A nanobody against a YbaY family lipoprotein

The starting design is a 117-residue nanobody that sits mostly against loops of its target, a YbaY family lipoprotein.

Target sequence: MRSFLAPLVMIPALMAAACTTSPEPSSDTTEVRVTATYRERIMLPPGHTLTVRIEDVSRADAPSRVLAETRQPLDGRAPPYAVTLSVPNDEIDSRFEYAARAEIRDAAGALRFTTDTRHSVLTRGASNSADIVMVGVR

Starting nanobody: QVQLQESGGGLVQAGGSLRLSCAASGSISGIIAMGWYRQAPGKQRELVAVIEGEITYYADSVKGRFTISRDNAKNTVYLQMDSLRPEDTAVYYCNAYKYSGRYSQYWGQGTQVTVSS

Backbone model:
């Protein structure tokens, strides 16, 4: 009876640094992802600009307040258009209602596409994303 | 149901001129802009010029050489093409933008422009 004691040395796999990414500090902002499109199958001329806003829409009888805005030239690109907006956390109040809006203006500043329905974000159970189908206007 | 009919294309030597015409017919109420696009072999269709009311737009490559104009009585748009270059060789398409509750875009069948050296 020859007992061969080999200790099975389980090398503890030291966790590689958690997923190779440093932990981020707490963010001062919340990101809102917006995808804007329209149903028209057209090639927009040059000079069209997409504007996307996050607005406080809590008061139906008052103008909305803009919390975040981004503009991008479209340069003939077809929809959908994806943008991300950063909203400062100290501007977000859980009692208030916030909405995403998108519009397209031509080179002369004329409104060509707009948001005609409410797209709630951030609070009251709404997500931090919006999928907007804009309507063509004249 | 907008029909667009181009004419005026052809073969021309470099430095020459051509005048393209495009007549609109059918349900032309609600046309807000008309223009020209072009497509060279193996390239994407690109804007050349657009006219909306009295406002005109030109691609940078044609500014100062091409002039778009419109005859409202004939529902016809023109492209005067001067100082033509071999790189202007393409099929030229007439285009109309119409609004009637939503935007739509209509295309002609195209007219060939060939500029020889």
């Amino acid at each position: 009876m020859r007992s061969f004691l080999a200790p099975l040395v389980m090398i503890p796999a030291l966790m590689a640094a958690a997923c190779t990414t440093s932990p981020e500090p707490s963010s001062d902002t919340t990101e809102v992802r917006v995808t804007a499109t329209y149903r028209e199958r057209i090639m927009l001329p040059p000079g069209h600009t997409l504007t996307v806003r996050i607005e406080d829409v809590s008061r139906a009888d008052a103008p909305s307040r803009v919390l975040a805005e981004t503009r991008q030239p479209l340069d003939g690109r077809a929809p959908p258009y994806a943008v991300t907006l950063s909203v400062p956390n100290d501007e977000i109040d859980s009692r208030f209602e916030y909405a995403a809006r998108a519009e397209i203006r031509d080179a002369a500043g004329a409104l060509r596409f707009t948001t005609d329905t409410r797209h709630s974000v951030l609070t009251r159970g709404a997500s931090n994303s919006a999928d907007i189908v804009m309507v063509g206007v004249r | 149901q907008v029909q667009l009919q181009e004419s005026g294309g052809g073969l021309v030597q470099a430095g020459g001129s051509l005048r393209l015409s495009c007549a609109a017919s059918g349900s032309i109420s609600g046309i807000i802009a008309m223009g020209w696009y072009r497509q060279a072999p193996g390239k994407q269709r690109e804007l050349v010029a657009v006219i909306e009311g009295e406002i005109t737009y030109y691609a940078d490559s044609v500014k100062g050489r091409f002039t778009i104009s419109r005859d409202n009585a004939k529902n016809t748009v023109y492209l005067q093409m001067d100082s033509l270059r071999p790189e202007d060789t393409a099929v030229y398409y007439c285009n109309a933008y119409k609004y009637s509750g939503r935007y739509s875009q209509y295309w002609g069948q195209g007219t060939q422009v060939t500029v020889s050296s």

Numbering runs sequentially along each chain, without an antibody scheme. In CDR3, Y97 and Q105 hydrogen-bond to the backbone of target M43, Y99 lies along target G136 to R138, and Y103 reaches target E40, R112, F113, G136 and V137. Framework Y37 and W107 flank the target's M43, and L47 meets its P46. In CDR2, E52 forms a salt bridge with target R112 but also sits near the like-charged target D106. All structures and binding effects here are computed, not measured, and may be mistaken. Each round edits the incumbent, the best design so far, and is compared with it.

In the first round, Y99F boosts predicted binding. The CDR3 ring still lies against target G136, V137 and R138, but gives up its hydrogen bond to the G136 backbone. That bond apparently does not repay the cost of taking a hydroxyl out of water. This variant becomes the incumbent.

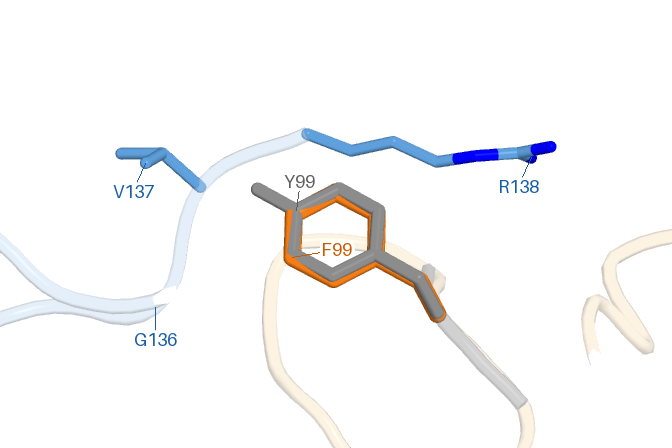
Y99F beside target G136, V137 and R138, with the old side chain gray, the new one orange and target residues blue. Dashes in these pictures mark polar contacts in a single prediction; the text counts only contacts that most of the models share.

Engineered into the incumbent, V50I/F99K/R102K greatly loosens modelled binding, and no reliable placement emerges. V50 had touched target P45, F99 the G136 to R138 stretch, and R102 target E40. A lysine beside target R138 is a plausible culprit, though the edits cannot be separated. None is kept.

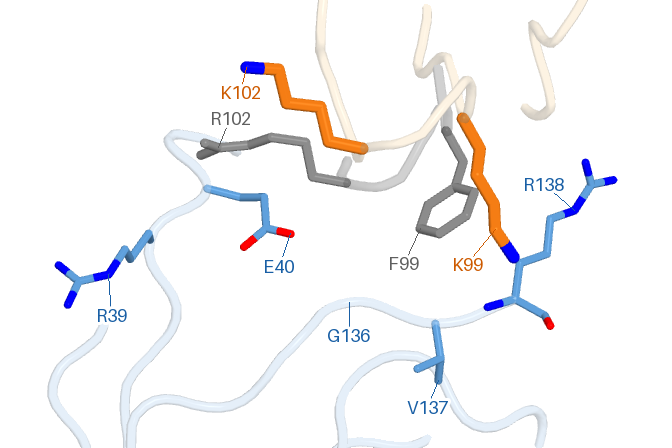
F99K and R102K laid onto the earlier pose, near target E40 and G136 to R138.

The short version for I32W/Y57F/Y97W: likely better binding. In CDR1, W32 trades the isoleucine's contact with target R138 for P45, H48 and R112. F57 in CDR2 adds target P46 and G47 to A107, while W97 keeps the hydrogen bond to the target's M43 backbone and covers L44 as well as P45. Binder V50 and I55 also pick up target P46 and A107, respectively. Broad rings suit a proline-rich loop, which may explain the gain, but no single edit can claim it. All three carry forward.

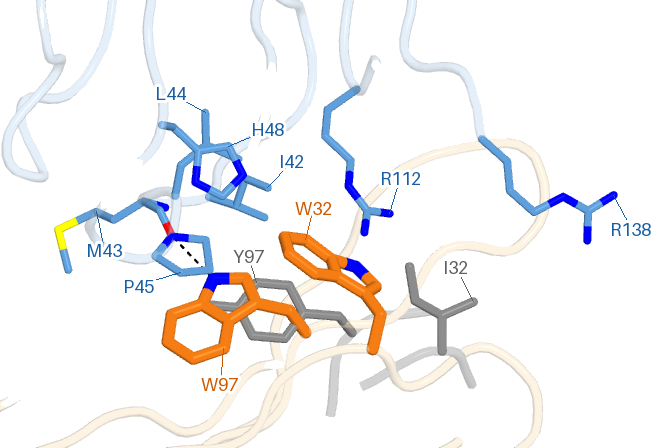
Y97W and I32W with target M43, L44, P45, H48, R112 and R138.

Probably, A33F/F99G/S104N leaves the binder holding the target far less tightly. The complex has no convincing arrangement. Glycine removes the ring that lay along target G136 to R138, and phenylalanine may crowd target P45, which A33 only grazed. S104 had little hold on target I42 to lose. The incumbent stands.

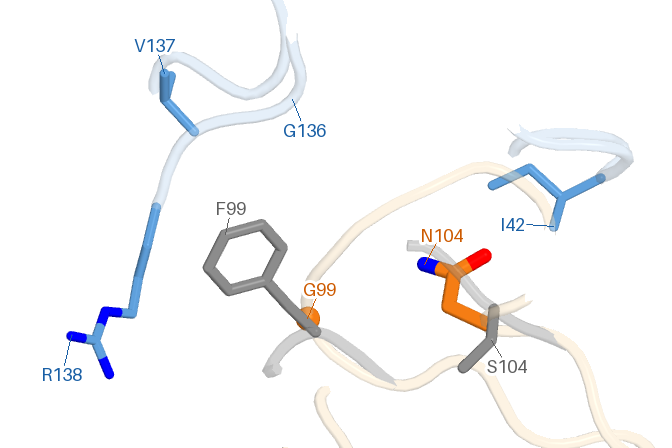
F99G and S104N laid onto the earlier pose, with target I42 and G136 to R138.

Under F57E, predicted affinity moves downward. The phenylalanine had covered target P46, G47 and A107, whereas the glutamate finds no lasting partner and the binder sits differently. This nonpolar patch seems to offer a carboxylate nothing in exchange for its water, so F57 stays.

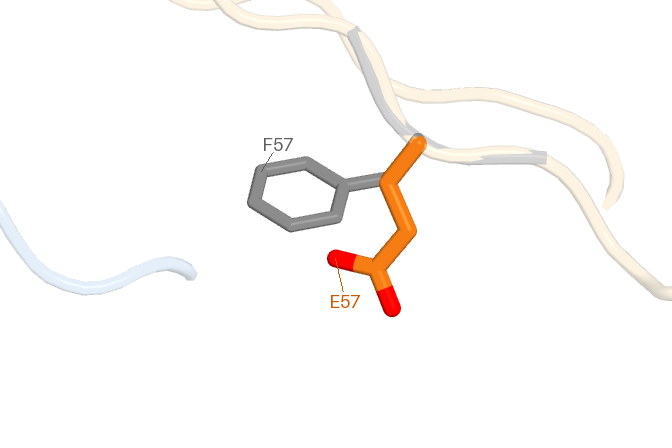
F57E with the old binder laid onto the new pose, and no target residue close enough to draw.

In the next round, F57Y/Y103F sharply reduces modelled binding. Y57 retains only target P46. F103 keeps the backbone hydrogen bond to target E40 and most of the packing, but loses the hydrogen bonds to target R112 and the V137 backbone. The hydroxyl at 103 probably earns its place, although the reversion at 57 may share the blame. Both edits are dropped.

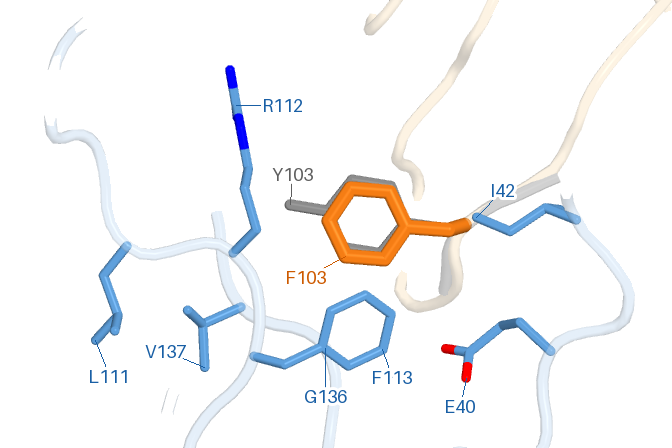
Y103F among target E40, I42, R112, F113, G136 and V137.

Introduced into the incumbent, G101M roughly preserves predicted binding. This CDR3 glycine only brushes target G136, and the methionine makes no persistent contact, so its nonpolar surface presumably goes unused. The glycine is retained.

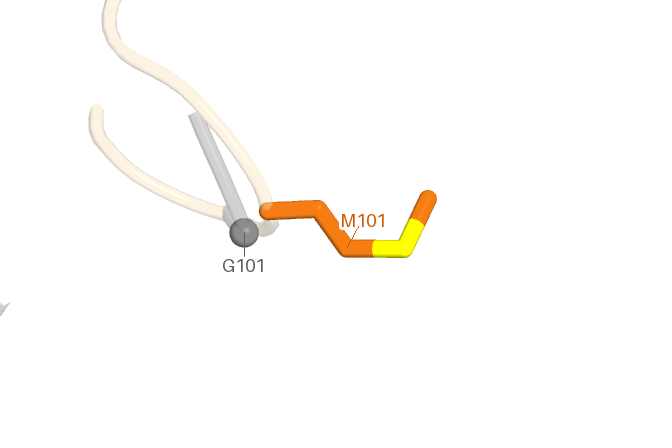
G101M, with no target residue close enough to draw.

For G101Q/S104T, the prediction is little or no change. Q101 does not settle against the target, and T104 skims target I42 just as the serine did. Both positions appear peripheral, and neither edit is adopted.

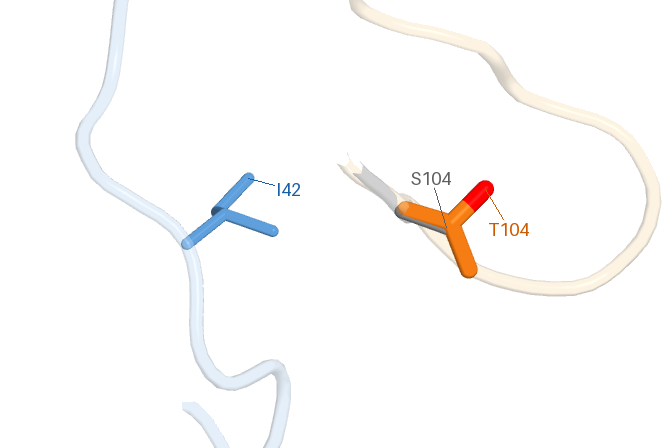
S104T beside target I42.

A33P/W97Y probably leaves the binder gripping the target much more weakly. P33 does rest on target P45, and Y97 keeps the hydrogen bond to the target's M43 backbone, exchanging L44 for packing with I42 and M43. Elsewhere, however, W32 loses target P45 and Y103 loses packing with target E40 and V137. The smaller ring or the rigid proline may disturb how its neighbors seat. The incumbent is unchanged.

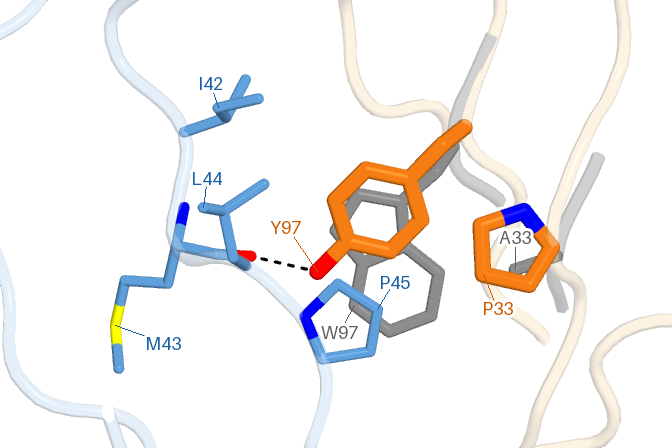
W97Y and A33P along target I42, M43, L44 and P45.

With V50L/G101R/Y103E, computed affinity falls steeply, and the binder finds no dependable position. V50 had met target P46, and G101 contributed little. Y103E is my main suspect, since it removes a well-connected ring and brings negative charge near target E40, but it is not tested alone. The variant is discarded.

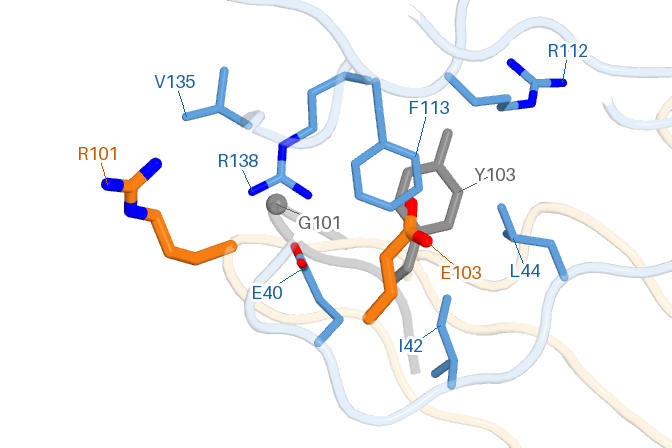
Y103E and G101R with target residues including E40, I42, R112, F113 and R138.

In CDR2, I55P/F57I reduces predicted binding. I55 had lain against target A107 and A108, while proline only grazes A108. I57 holds target P46 but lets go of G47 and A107. Together the edits uncover the target's alanine pair, a likely reason for the decline, and neither is kept.

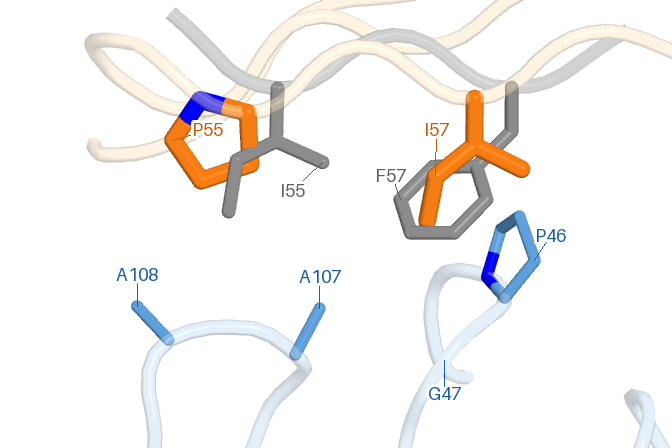
F57I and I55P with target P46, G47, A107 and A108.

Built into the incumbent, F99Y/Y103R greatly loosens modelled binding. No trustworthy complex results. Position 99, along target G136 to R138, merely returns to the starting tyrosine, which was less favorable but compatible with docking. Suspicion therefore falls more on R103, which replaces the ring and puts positive charge near target R112. Both are set aside.

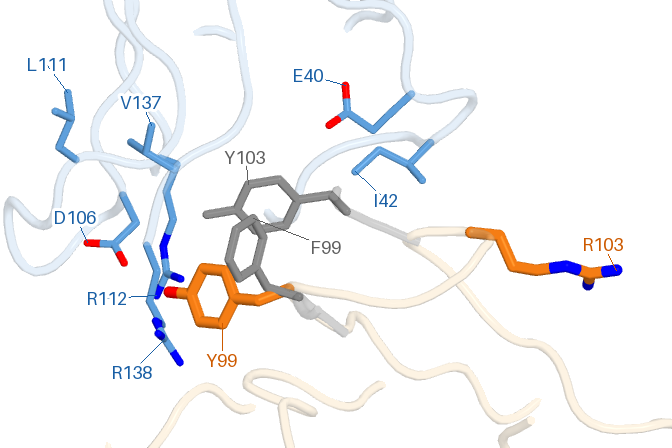
Y103R and F99Y laid onto the earlier pose, with target E40, R112, V137 and R138.

The short version for S104L/Q105L: likely better binding. L104 still only skims target I42. L105 gives up the glutamine's hydrogen bond to the target's M43 backbone and nestles against both I42 and M43, and binder A33 closes on target P45. Meanwhile, E52 loses its salt bridge to target R112 and its packing with D106, and F99 slips off target G136. Better nonpolar burial at 105 plausibly outweighs those losses, though that edit is not isolated. The pair joins the incumbent.

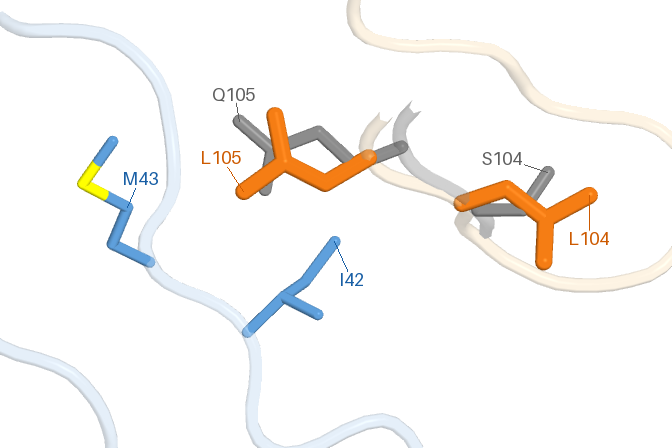
Q105L and S104L beside target I42 and M43.

Probably, W97M leaves the binder attached far less tightly, and it no longer docks convincingly. The tryptophan had hydrogen-bonded to the target's M43 backbone while covering L44 and P45. Methionine is nonpolar too, but has neither a flat ring nor a side-chain donor, so hydrophobicity alone seems insufficient. W97 stays.

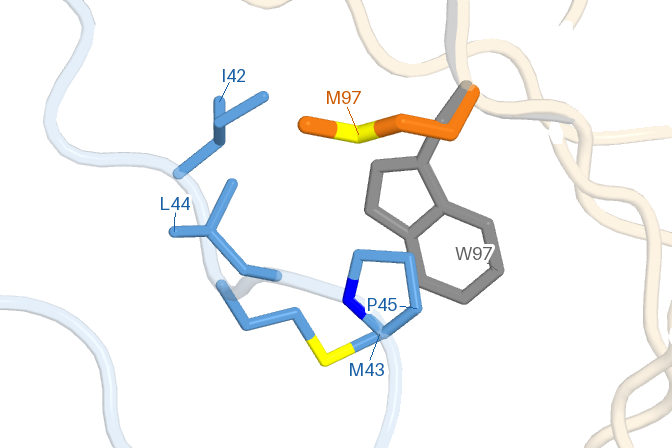
W97M laid onto the earlier pose, with target I42, M43, L44 and P45.

Under R102N, predicted affinity hardly moves. Asparagine leans on target E40 as the arginine did, suggesting that the positive charge adds little despite its acidic neighbor. The incumbent keeps R102.

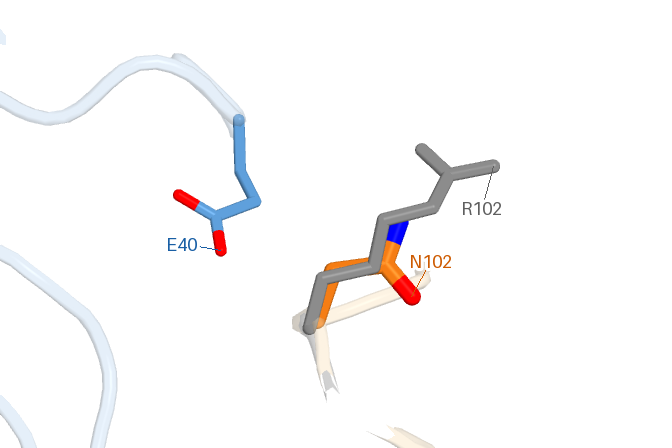
R102N beside target E40.

In this binder, L104V does not appreciably alter modelled binding. Valine brushes target I42 as lightly as leucine, and F99 regains target G136 with no evident benefit. This fits the idea that position 105 mattered more in the earlier leucine pair. L104 remains.

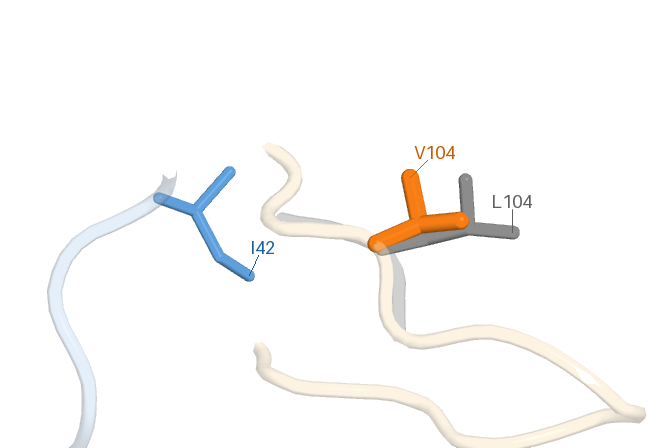
L104V beside target I42.

The best design overall carries I32W/Y57F/Y97W/Y99F/S104L/Q105L. It is predicted to bind far better than the start, with a well-defined modelled interface.

Final nanobody: QVQLQESGGGLVQAGGSLRLSCAASGSISGIWAMGWYRQAPGKQRELVAVIEGEITFYADSVKGRFTISRDNAKNTVYLQMDSLRPEDTAVYYCNAWKFSGRYLLYWGQGTQVTVSS

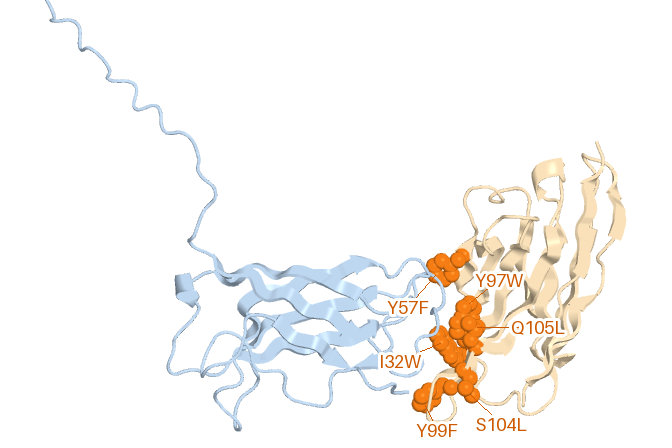
The final complex, with the target pale blue, the binder pale orange and side chains that differ from the start as orange spheres.

The predictions favor aromatic and aliphatic cover for the target's I42 to H48 loop. Binder position 97 does best with tryptophan, offering both a ring and a hydrogen bond to the target backbone. Phenylalanine at 57 spans target P46, G47 and A107, with I55 alongside. W32 and L105 extend that cover, though each arrived with other edits, and framework Y37, L47 and W107 complete it. Toward the target's C-terminal end, the favored residues are phenylalanine at 99 and, on evidence from combined edits, tyrosine at 103, whose hydroxyl has polar partners in target R112 and the V137 backbone.

Positions 101, 102 and 104 tolerate several side chains with little predicted effect. The predictions argue against glutamate at 57 and methionine at 97. Less directly, they also disfavor charge at 99 or 103, removing the rings at 57 or 99, and bulk or proline at 33.